A binder for this target has two unlike surfaces to satisfy at once. One is greasy, formed by the start of the chain and a nearby helix. The other is the exposed edge of a strand, rich in lysine, whose backbone can pair with a strand from the binder. Apolar side chains suit the first; the second calls for backbone pairing and acidic or polar partners for the lysines. The target is a homing endonuclease LAGLIDADG domain-containing protein from Bacillota, and the sequence shown may be only one domain of it. The binder is a 66-residue miniprotein that offers one long helix and a strand. Structures and outcomes alike are computed, not measured: the effect of each change is inferred from how a structure prediction model scores the interface.

Target sequence: MFIHEIVGIFKDKNGALIVLESGKKIKVNVLPIQLIDSLKKHFIRPAILHHYKLPILIQDTWLQPTLSLKNKECEFINLFKITKIVQKDYGSQIYFKNYSCFISFPTNLVYRYIKRNLDFKLRISYPFE

Starting binder sequence: MSRRSRSSSDELDELEDRQIRRFLRQLLRFLASQAPRGAKYNFTVYVDGQKAFTFNSDGGLDDFDD

This is the structural model for those sequences.
Amino acid sequence: MFIHEIVGIFKDKNGALIVLESGKKIKVNVLPIQLIDSLKKHFIRPAILHHYKLPILIQDTWLQPTLSLKNKECEFINLFKITKIVQKDYGSQIYFKNYSCFISFPTNLVYRYIKRNLDFKLRISYPFE
Amino acid sequence: MSRRSRSSSDELDELEDRQIRRFLRQLLRFLASQAPRGAKYNFTVYVDGQKAFTFNSDGGLDDFDD
Repeated sequence: MFIHEIVGIFKDKNGALIVLESGKKIKVNVLPIQLIDSLKKHFIRPAILHHYKLPILIQDTWLQPTLSLKNKECEFINLFKITKIVQKDYGSQIYFKNYSCFISFPTNLVYRYIKRNLDFKLRISYPFE
Repeated sequence: MSRRSRSSSDELDELEDRQIRRFLRQLLRFLASQAPRGAKYNFTVYVDGQKAFTFNSDGGLDDFDD
């Protein structure tokens, strides 16, 4: 049940900050990409693609990479848990039920990723092509 | 009537914390199993600002109960 509650896995110095829907915060001195790699290998059916434009599926949870999966600064966000997006000068302020953060993507790009995540989720749920 | 044993936010929080700790321990143990032989690591987990446990290559698991 824990993974379903993750709104994001963010970079925090040389480690990660896992934020849950409730606003609970978990710090681990392991990078977000290292946590994701462990999560993918822990489950039999990892996400299909490694490209940062596509989300990673772990159980029932979709996590969008913010950068290349080879970049240590890469973070992971459940875009389906976003409640509000506000345009800022050089990015967007992203709101969740009990947390908010800044991302260096303009709002139109964030919305584009949300639509792509939804399209991908629908294709996986309805595999008839 | 004292038969409502569920929906207490405190009981749900305690159950969630135990599940989070257990899962993170499994995840970190798996990550450690992928490390090269002889690699040194020291994993520390904080939950809401409080140290929950450590897991290191010296064979120790220090659990700081919440």

In the starting model, binder residues I20, F23, L27 and L31 line the helix face that meets the target's F2, I3, S38 and L39. Binder residues N42 to D48 run along the target's strand edge from N29 to K24. This design is the first parent.

The first design carries Q34W, near the end of the binder's helix. Q34 makes only slight contact with the target's K41. Here is what Q34W is predicted to do to this binder: it lowers affinity, by a wide margin. The parent stays. The model finds no dependable placement for the variant, so there are no new contacts to read; tryptophan's bulk may be hard to fit here.

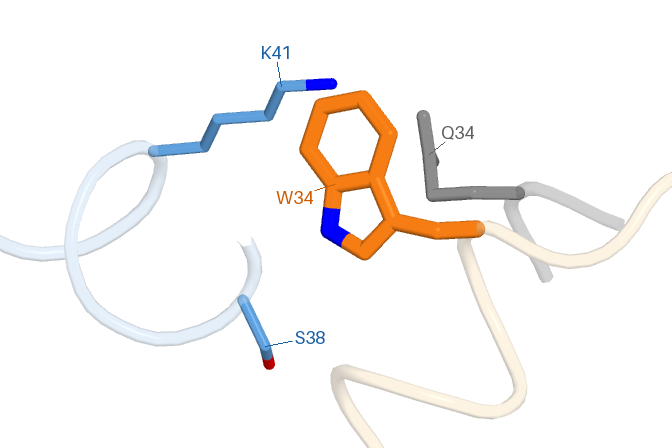
Close-up of Q34W with the target's S38 and K41, the old side chain in gray, the new one in orange and the target's residues in blue. The close-ups each come from a single predicted structure, whose polar contacts are dashed; a bond that most other predictions lack is treated as absent in the text.

Next comes L31N, one helical turn earlier. L31 lies against the target's V30 and S38. The interaction between the target and the L31N variant is predicted to suffer badly, and the parent is kept. Again no reliable pose emerges. A likely reason is polarity: asparagine brings an amide to a spot where leucine offered V30 an apolar surface.

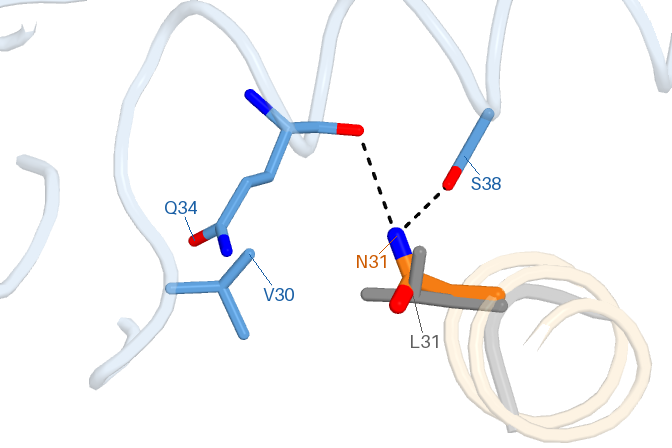
Close-up of L31N with the target's V30, Q34 and S38.

F23L changes the middle of the binder's helix, where F23 rests against the target's F2, I3, L39 and F43. Following F23L, the complex is predicted to show severely impaired binding, and the parent is unchanged. The variant has no trustworthy pose. Leucine is also apolar, so the lost contacts alone do not explain so large a drop.

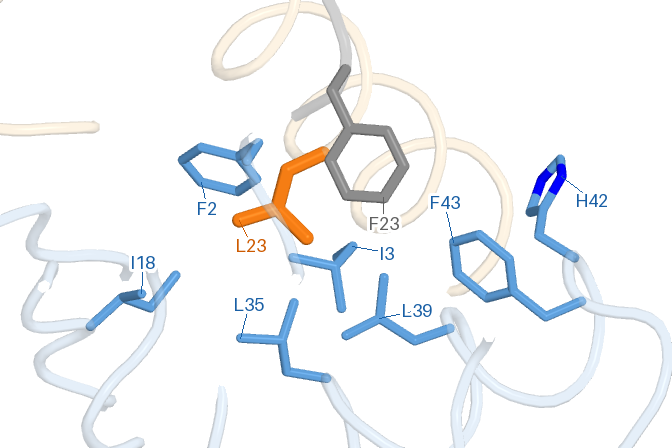
Close-up of F23L with the target's F2, I3, I18, L35, L39, H42 and F43.

V45E moves to the binder's strand, where V45 packs against the target's V28. The verdict for the V45E variant is a strongly impaired binder, as predicted, and the parent remains. No pose can be relied on. Glutamate probably suits this place poorly because it sets a negative charge beside an apolar valine.

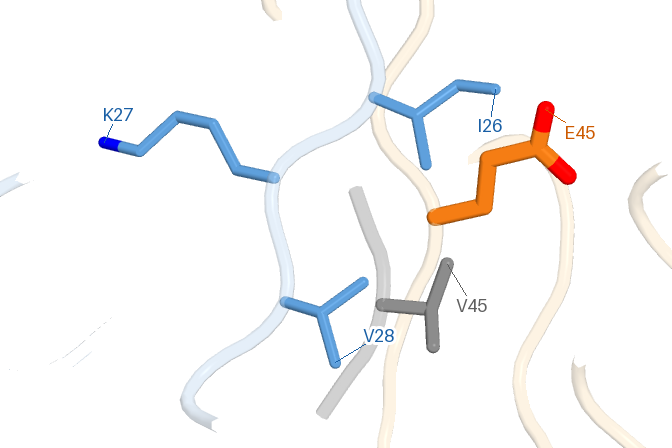
Close-up of V45E, laid onto the earlier design's pose, with the target's I26, K27 and V28.

Q26H lies on the helix, where Q26 only grazes the target's H42. What Q26H does, basically, is leave predicted binding about as it was, so the parent carries on. The new histidine packs against H42 and hydrogen-bonds to it. The added contact brings no visible gain, perhaps because it sits apart from the main apolar contacts.

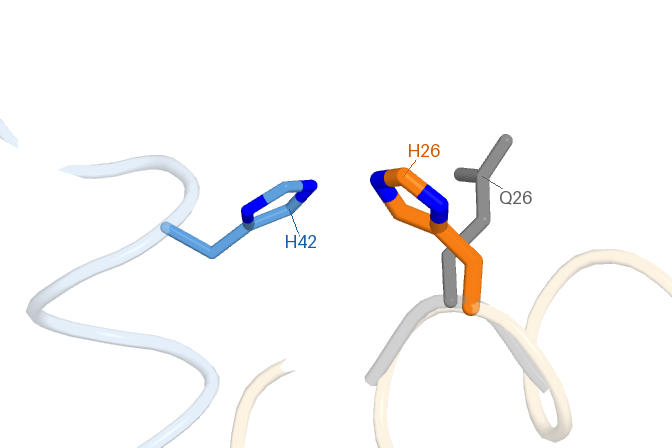
Close-up of Q26H with the target's H42.

D48E lengthens an acidic side chain in the loop after the binder's strand. D48 forms a salt bridge with the target's K24, while its side chain hydrogen-bonds to the backbone of K25 and its own backbone pairs with K25. The complex with D48E is predicted to bind about as tightly as the parent, which stays. E48 keeps its links to K25 but loses the salt bridge, and the binder's E16 now forms one with K24. That replacement may be why little changes.

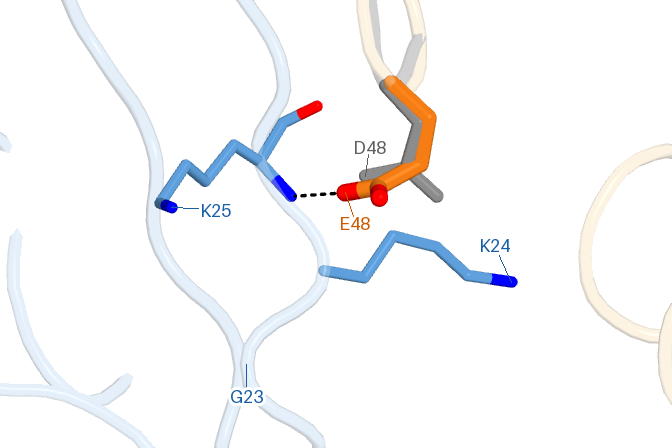
Close-up of D48E with the target's G23, K24 and K25.

F30L trims an aromatic side chain on the helix. F30 packs against the target's S38 and K41. Here is what F30L is predicted to do to this binder: it raises affinity, plainly though not dramatically. This design becomes the new parent. L30 now lies against H42 instead, and the binder's L31 loses its contact with S38. These contacts do not account for the gain; a smaller side chain that is still apolar may simply fit more easily.

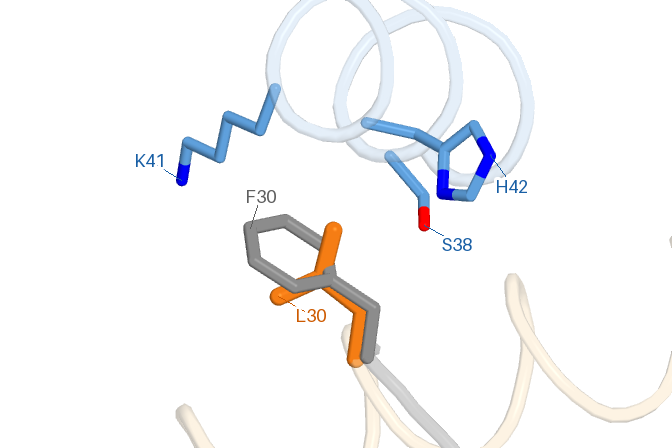
Close-up of F30L with the target's S38, K41 and H42.

R6K, made in the new parent, swaps one basic residue for another in the binder's leading loop. R6 has no steady contact with the target. The interaction between the target and the R6K variant is predicted to be essentially unaffected, and the parent holds. K6 finds no steady partner either, and the positive charge is conserved, so a neutral result is unsurprising.

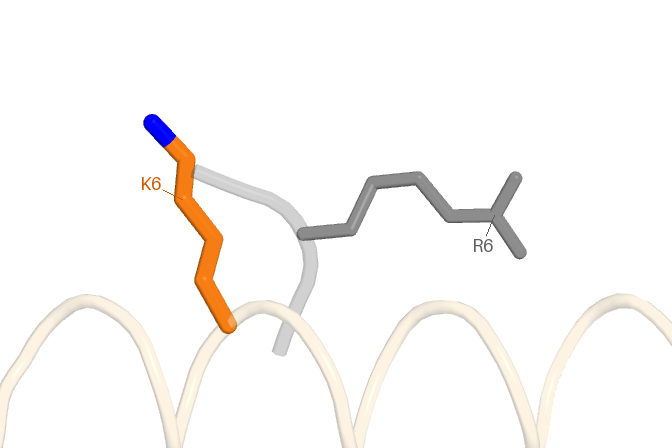
Close-up of R6K, with the old binder laid onto the new pose and no target residue near enough to be drawn.

L27F enlarges a side chain at the heart of the helix. L27 packs against the target's S38, L39 and H42, and its backbone hydrogen-bonds to S38. Following L27F, the complex is predicted to show much weaker binding, and the parent is retained. No dependable pose remains. Phenylalanine is as apolar as the site could ask, so its greater size is the likelier problem.

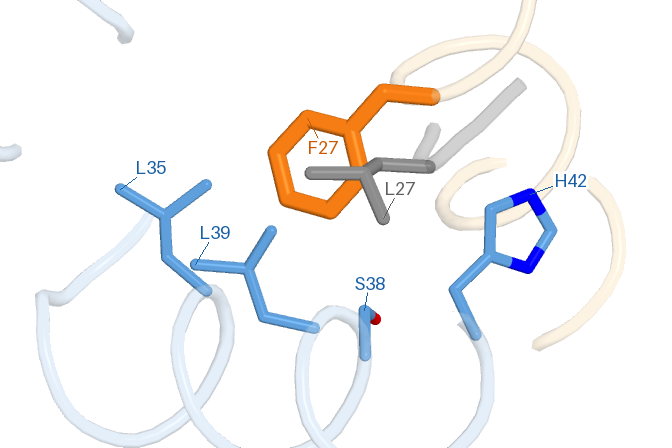
Close-up of L27F with the target's L35, S38, L39 and H42.

L15R places a positive charge near the start of the helix, where L15 has no steady contact with the target. The verdict for the L15R variant is a roughly equivalent binder, as predicted, and the parent stays in place. R15 also touches nothing steadily. Elsewhere, the binder's F23 loses L39 and L27 loses its backbone hydrogen bond to S38, with little apparent cost. A position facing away from the target would be expected to tolerate such a change.

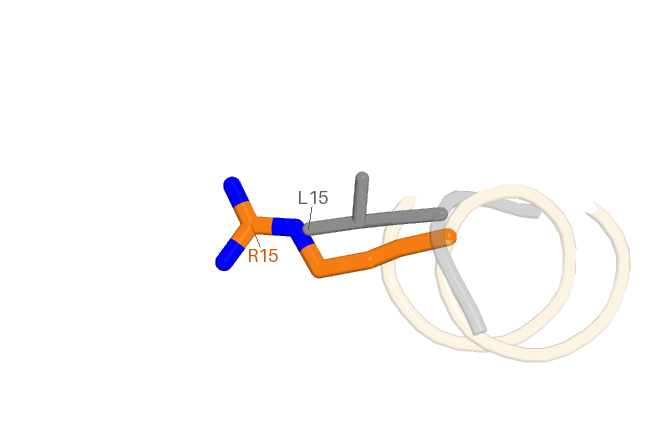
Close-up of L15R, with no target residue near enough to be drawn.

F23L returns, now in the parent that carries F30L. Here F23 packs against the target's F2, I3, L39, H42 and F43. What F23L does this time, basically, is leave predicted binding about as it was, and the parent is not replaced. L23 loses L39 but keeps the other partners, while the binder's V47 gains I26. Leucine's apolar character probably preserves enough of the contact. The contrast with the earlier attempt shows that a change is judged together with its background, though the contacts do not reveal why the two differ.

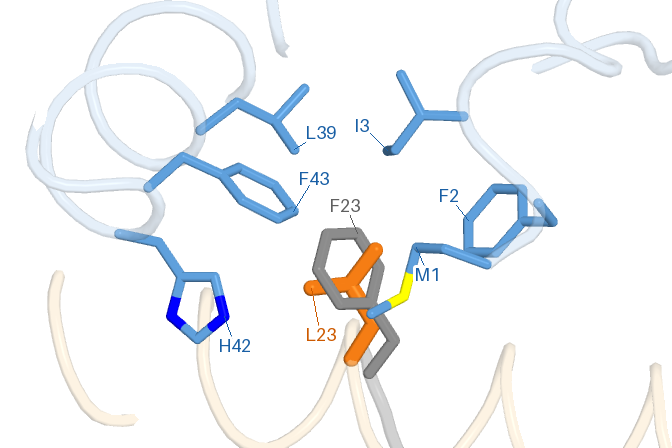
Close-up of F23L in the later parent, with the target's M1, F2, I3, L39, H42 and F43.

F23E puts an acid at the same position, against the same apolar partners. The complex with F23E is predicted to bind less tightly than the parent, which therefore stays. E23 hydrogen-bonds to the backbone of M1 and F2 and packs on both, but gives up I3, L39, H42 and F43. The binder's L24 gains F2 and I26, and L31 regains S38. These gains evidently do not compensate, plausibly because a charge is a poor substitute for an apolar side chain here.

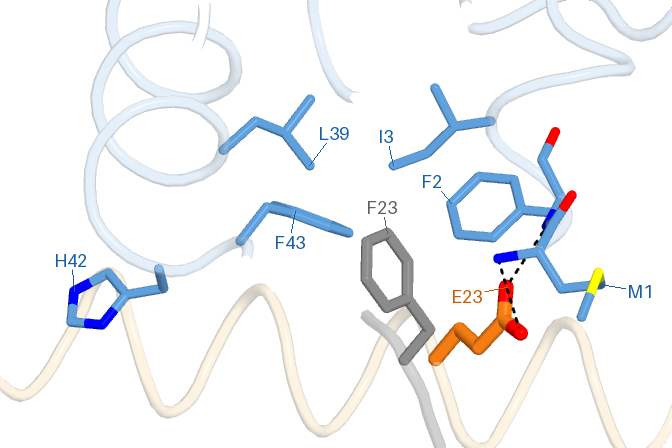
Close-up of F23E with the target's M1, F2, I3, L39, H42 and F43.

L24R alters the neighboring helix position, where L24 lightly touches the target's I18 and I26. Here is what L24R is predicted to do to this binder: it lowers affinity greatly. The parent remains. The variant has no confident placement. Light as the original contact is, a long charged side chain is likely unwelcome beside two isoleucines.

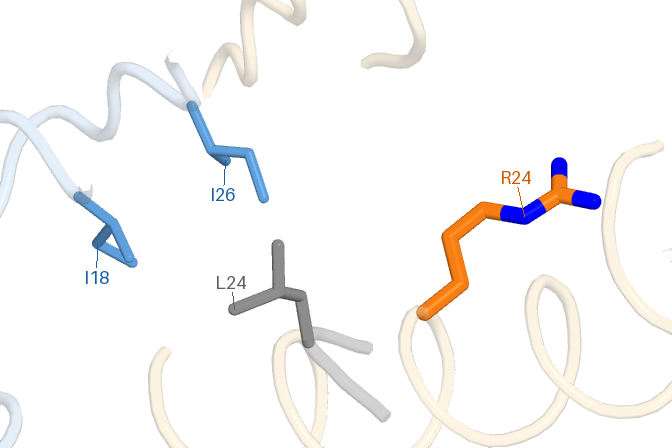
Close-up of L24R with the target's I18 and I26.

D17H changes an acid near the start of the helix, where D17 forms a salt bridge with the target's K24. The interaction between the target and the D17H variant is predicted to be largely unaffected, and the parent continues. H17 packs against K24 and hydrogen-bonds to it. A polar contact thus replaces the salt bridge, which may be enough to hold binding level.

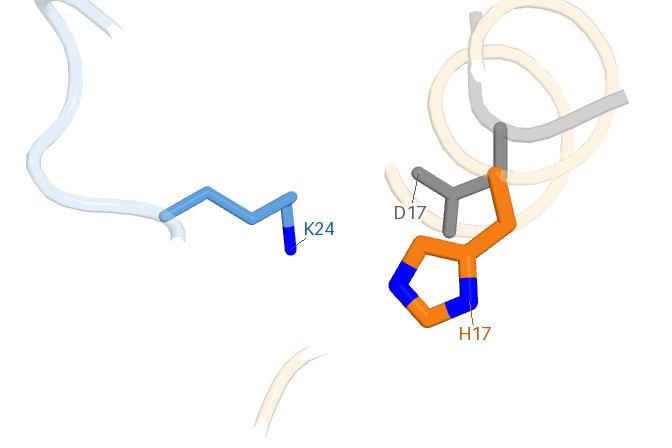
Close-up of D17H with the target's K24.

D48Y brings an aromatic ring to the loop, where D48 has its salt bridge to the target's K24 and its hydrogen bonds to the backbone of K25. Following D48Y, the complex is predicted to show sharply impaired binding, and the parent is kept. No reliable pose survives. Tyrosine is much bulkier than aspartate and lacks its charge; bulk is the likelier fault if the charge proves dispensable.

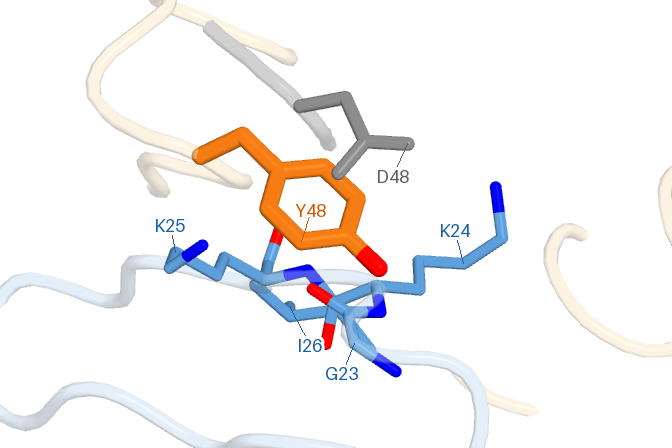
Close-up of D48Y, laid onto the earlier design's pose, with the target's G23, K24, K25 and I26.

D48N tests that point by removing the charge while nearly preserving the size; the old contacts are the same. The verdict for the D48N variant is a roughly equivalent binder, as predicted, and the parent stands. N48 still packs against K24 and keeps its hydrogen bonds with K25, while the binder's E16 takes up a salt bridge with K24. A compact polar side chain therefore seems sufficient here.

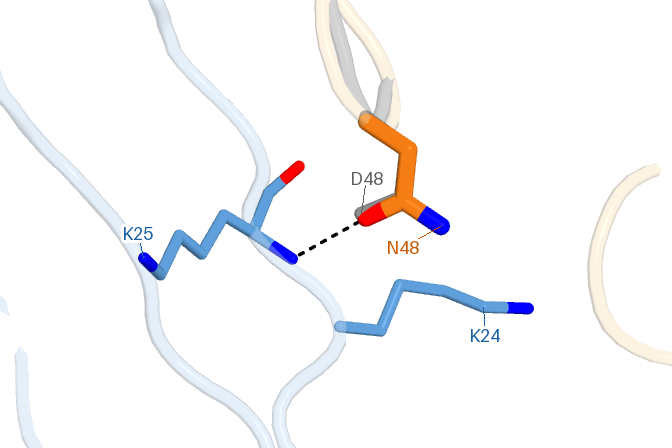
Close-up of D48N with the target's K24 and K25.

V45A shortens the strand residue that packs against the target's V28. What V45A does, basically, is boost predicted binding, and by a large margin, so it is carried forward. A45 itself makes only light contact with K27 and V28. Elsewhere, the binder's E16 hydrogen-bonds to S22, I20 reaches L20 and L24 packs on I26, while L27 loses S38. Alanine's small size may let the rest of the interface settle better, but the contacts do not prove it.

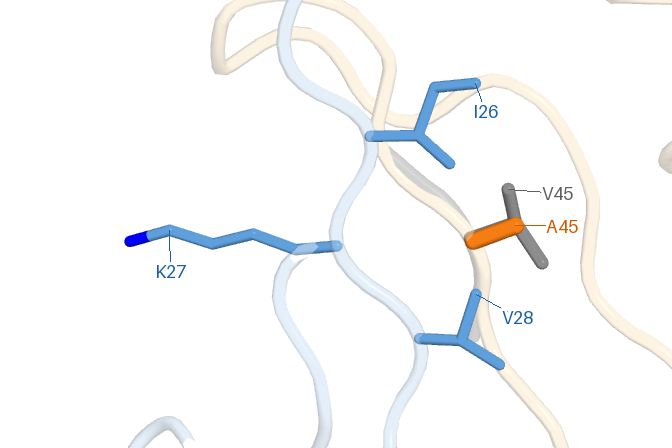
Close-up of V45A with the target's I26, K27 and V28.

The best design overall combines F30L and V45A, and is predicted to bind far better than the starting design.

Final binder sequence: MSRRSRSSSDELDELEDRQIRRFLRQLLRLLASQAPRGAKYNFTAYVDGQKAFTFNSDGGLDDFDD

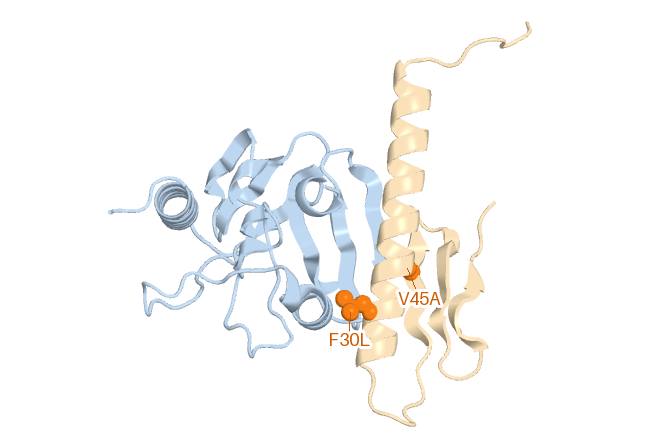
The whole final complex, with the target in pale blue, the binder in pale orange and the side chains changed from the start shown as orange spheres.

What this target wants, according to the predictions, is an apolar helix face beside a well-paired strand. Binder positions 20, 23, 24, 27 and 31 carry the greasy contact. The predictions favor leucine at 24, 27 and 31, where arginine, phenylalanine and asparagine respectively fare very badly. Position 23 prefers an apolar side chain to an acid, though whether leucine can stand in for phenylalanine depends on the background. Leucine is favored over phenylalanine at 30, and tryptophan is best avoided at 34.

On the strand, small and apolar is the favored choice at 45: alanine improves on valine, while glutamate is strongly disfavored. The backbones of N42, T44 and Y46 pair with the target's N29 and K27, but their side chains are untested. Near K24, acidic or polar groups serve well. Histidine can replace aspartate at 17, and position 48 accepts aspartate, glutamate or asparagine but not bulky tyrosine. Changes at 6, 15 and 26 matter little, so effort is better spent on the buried face and the strand.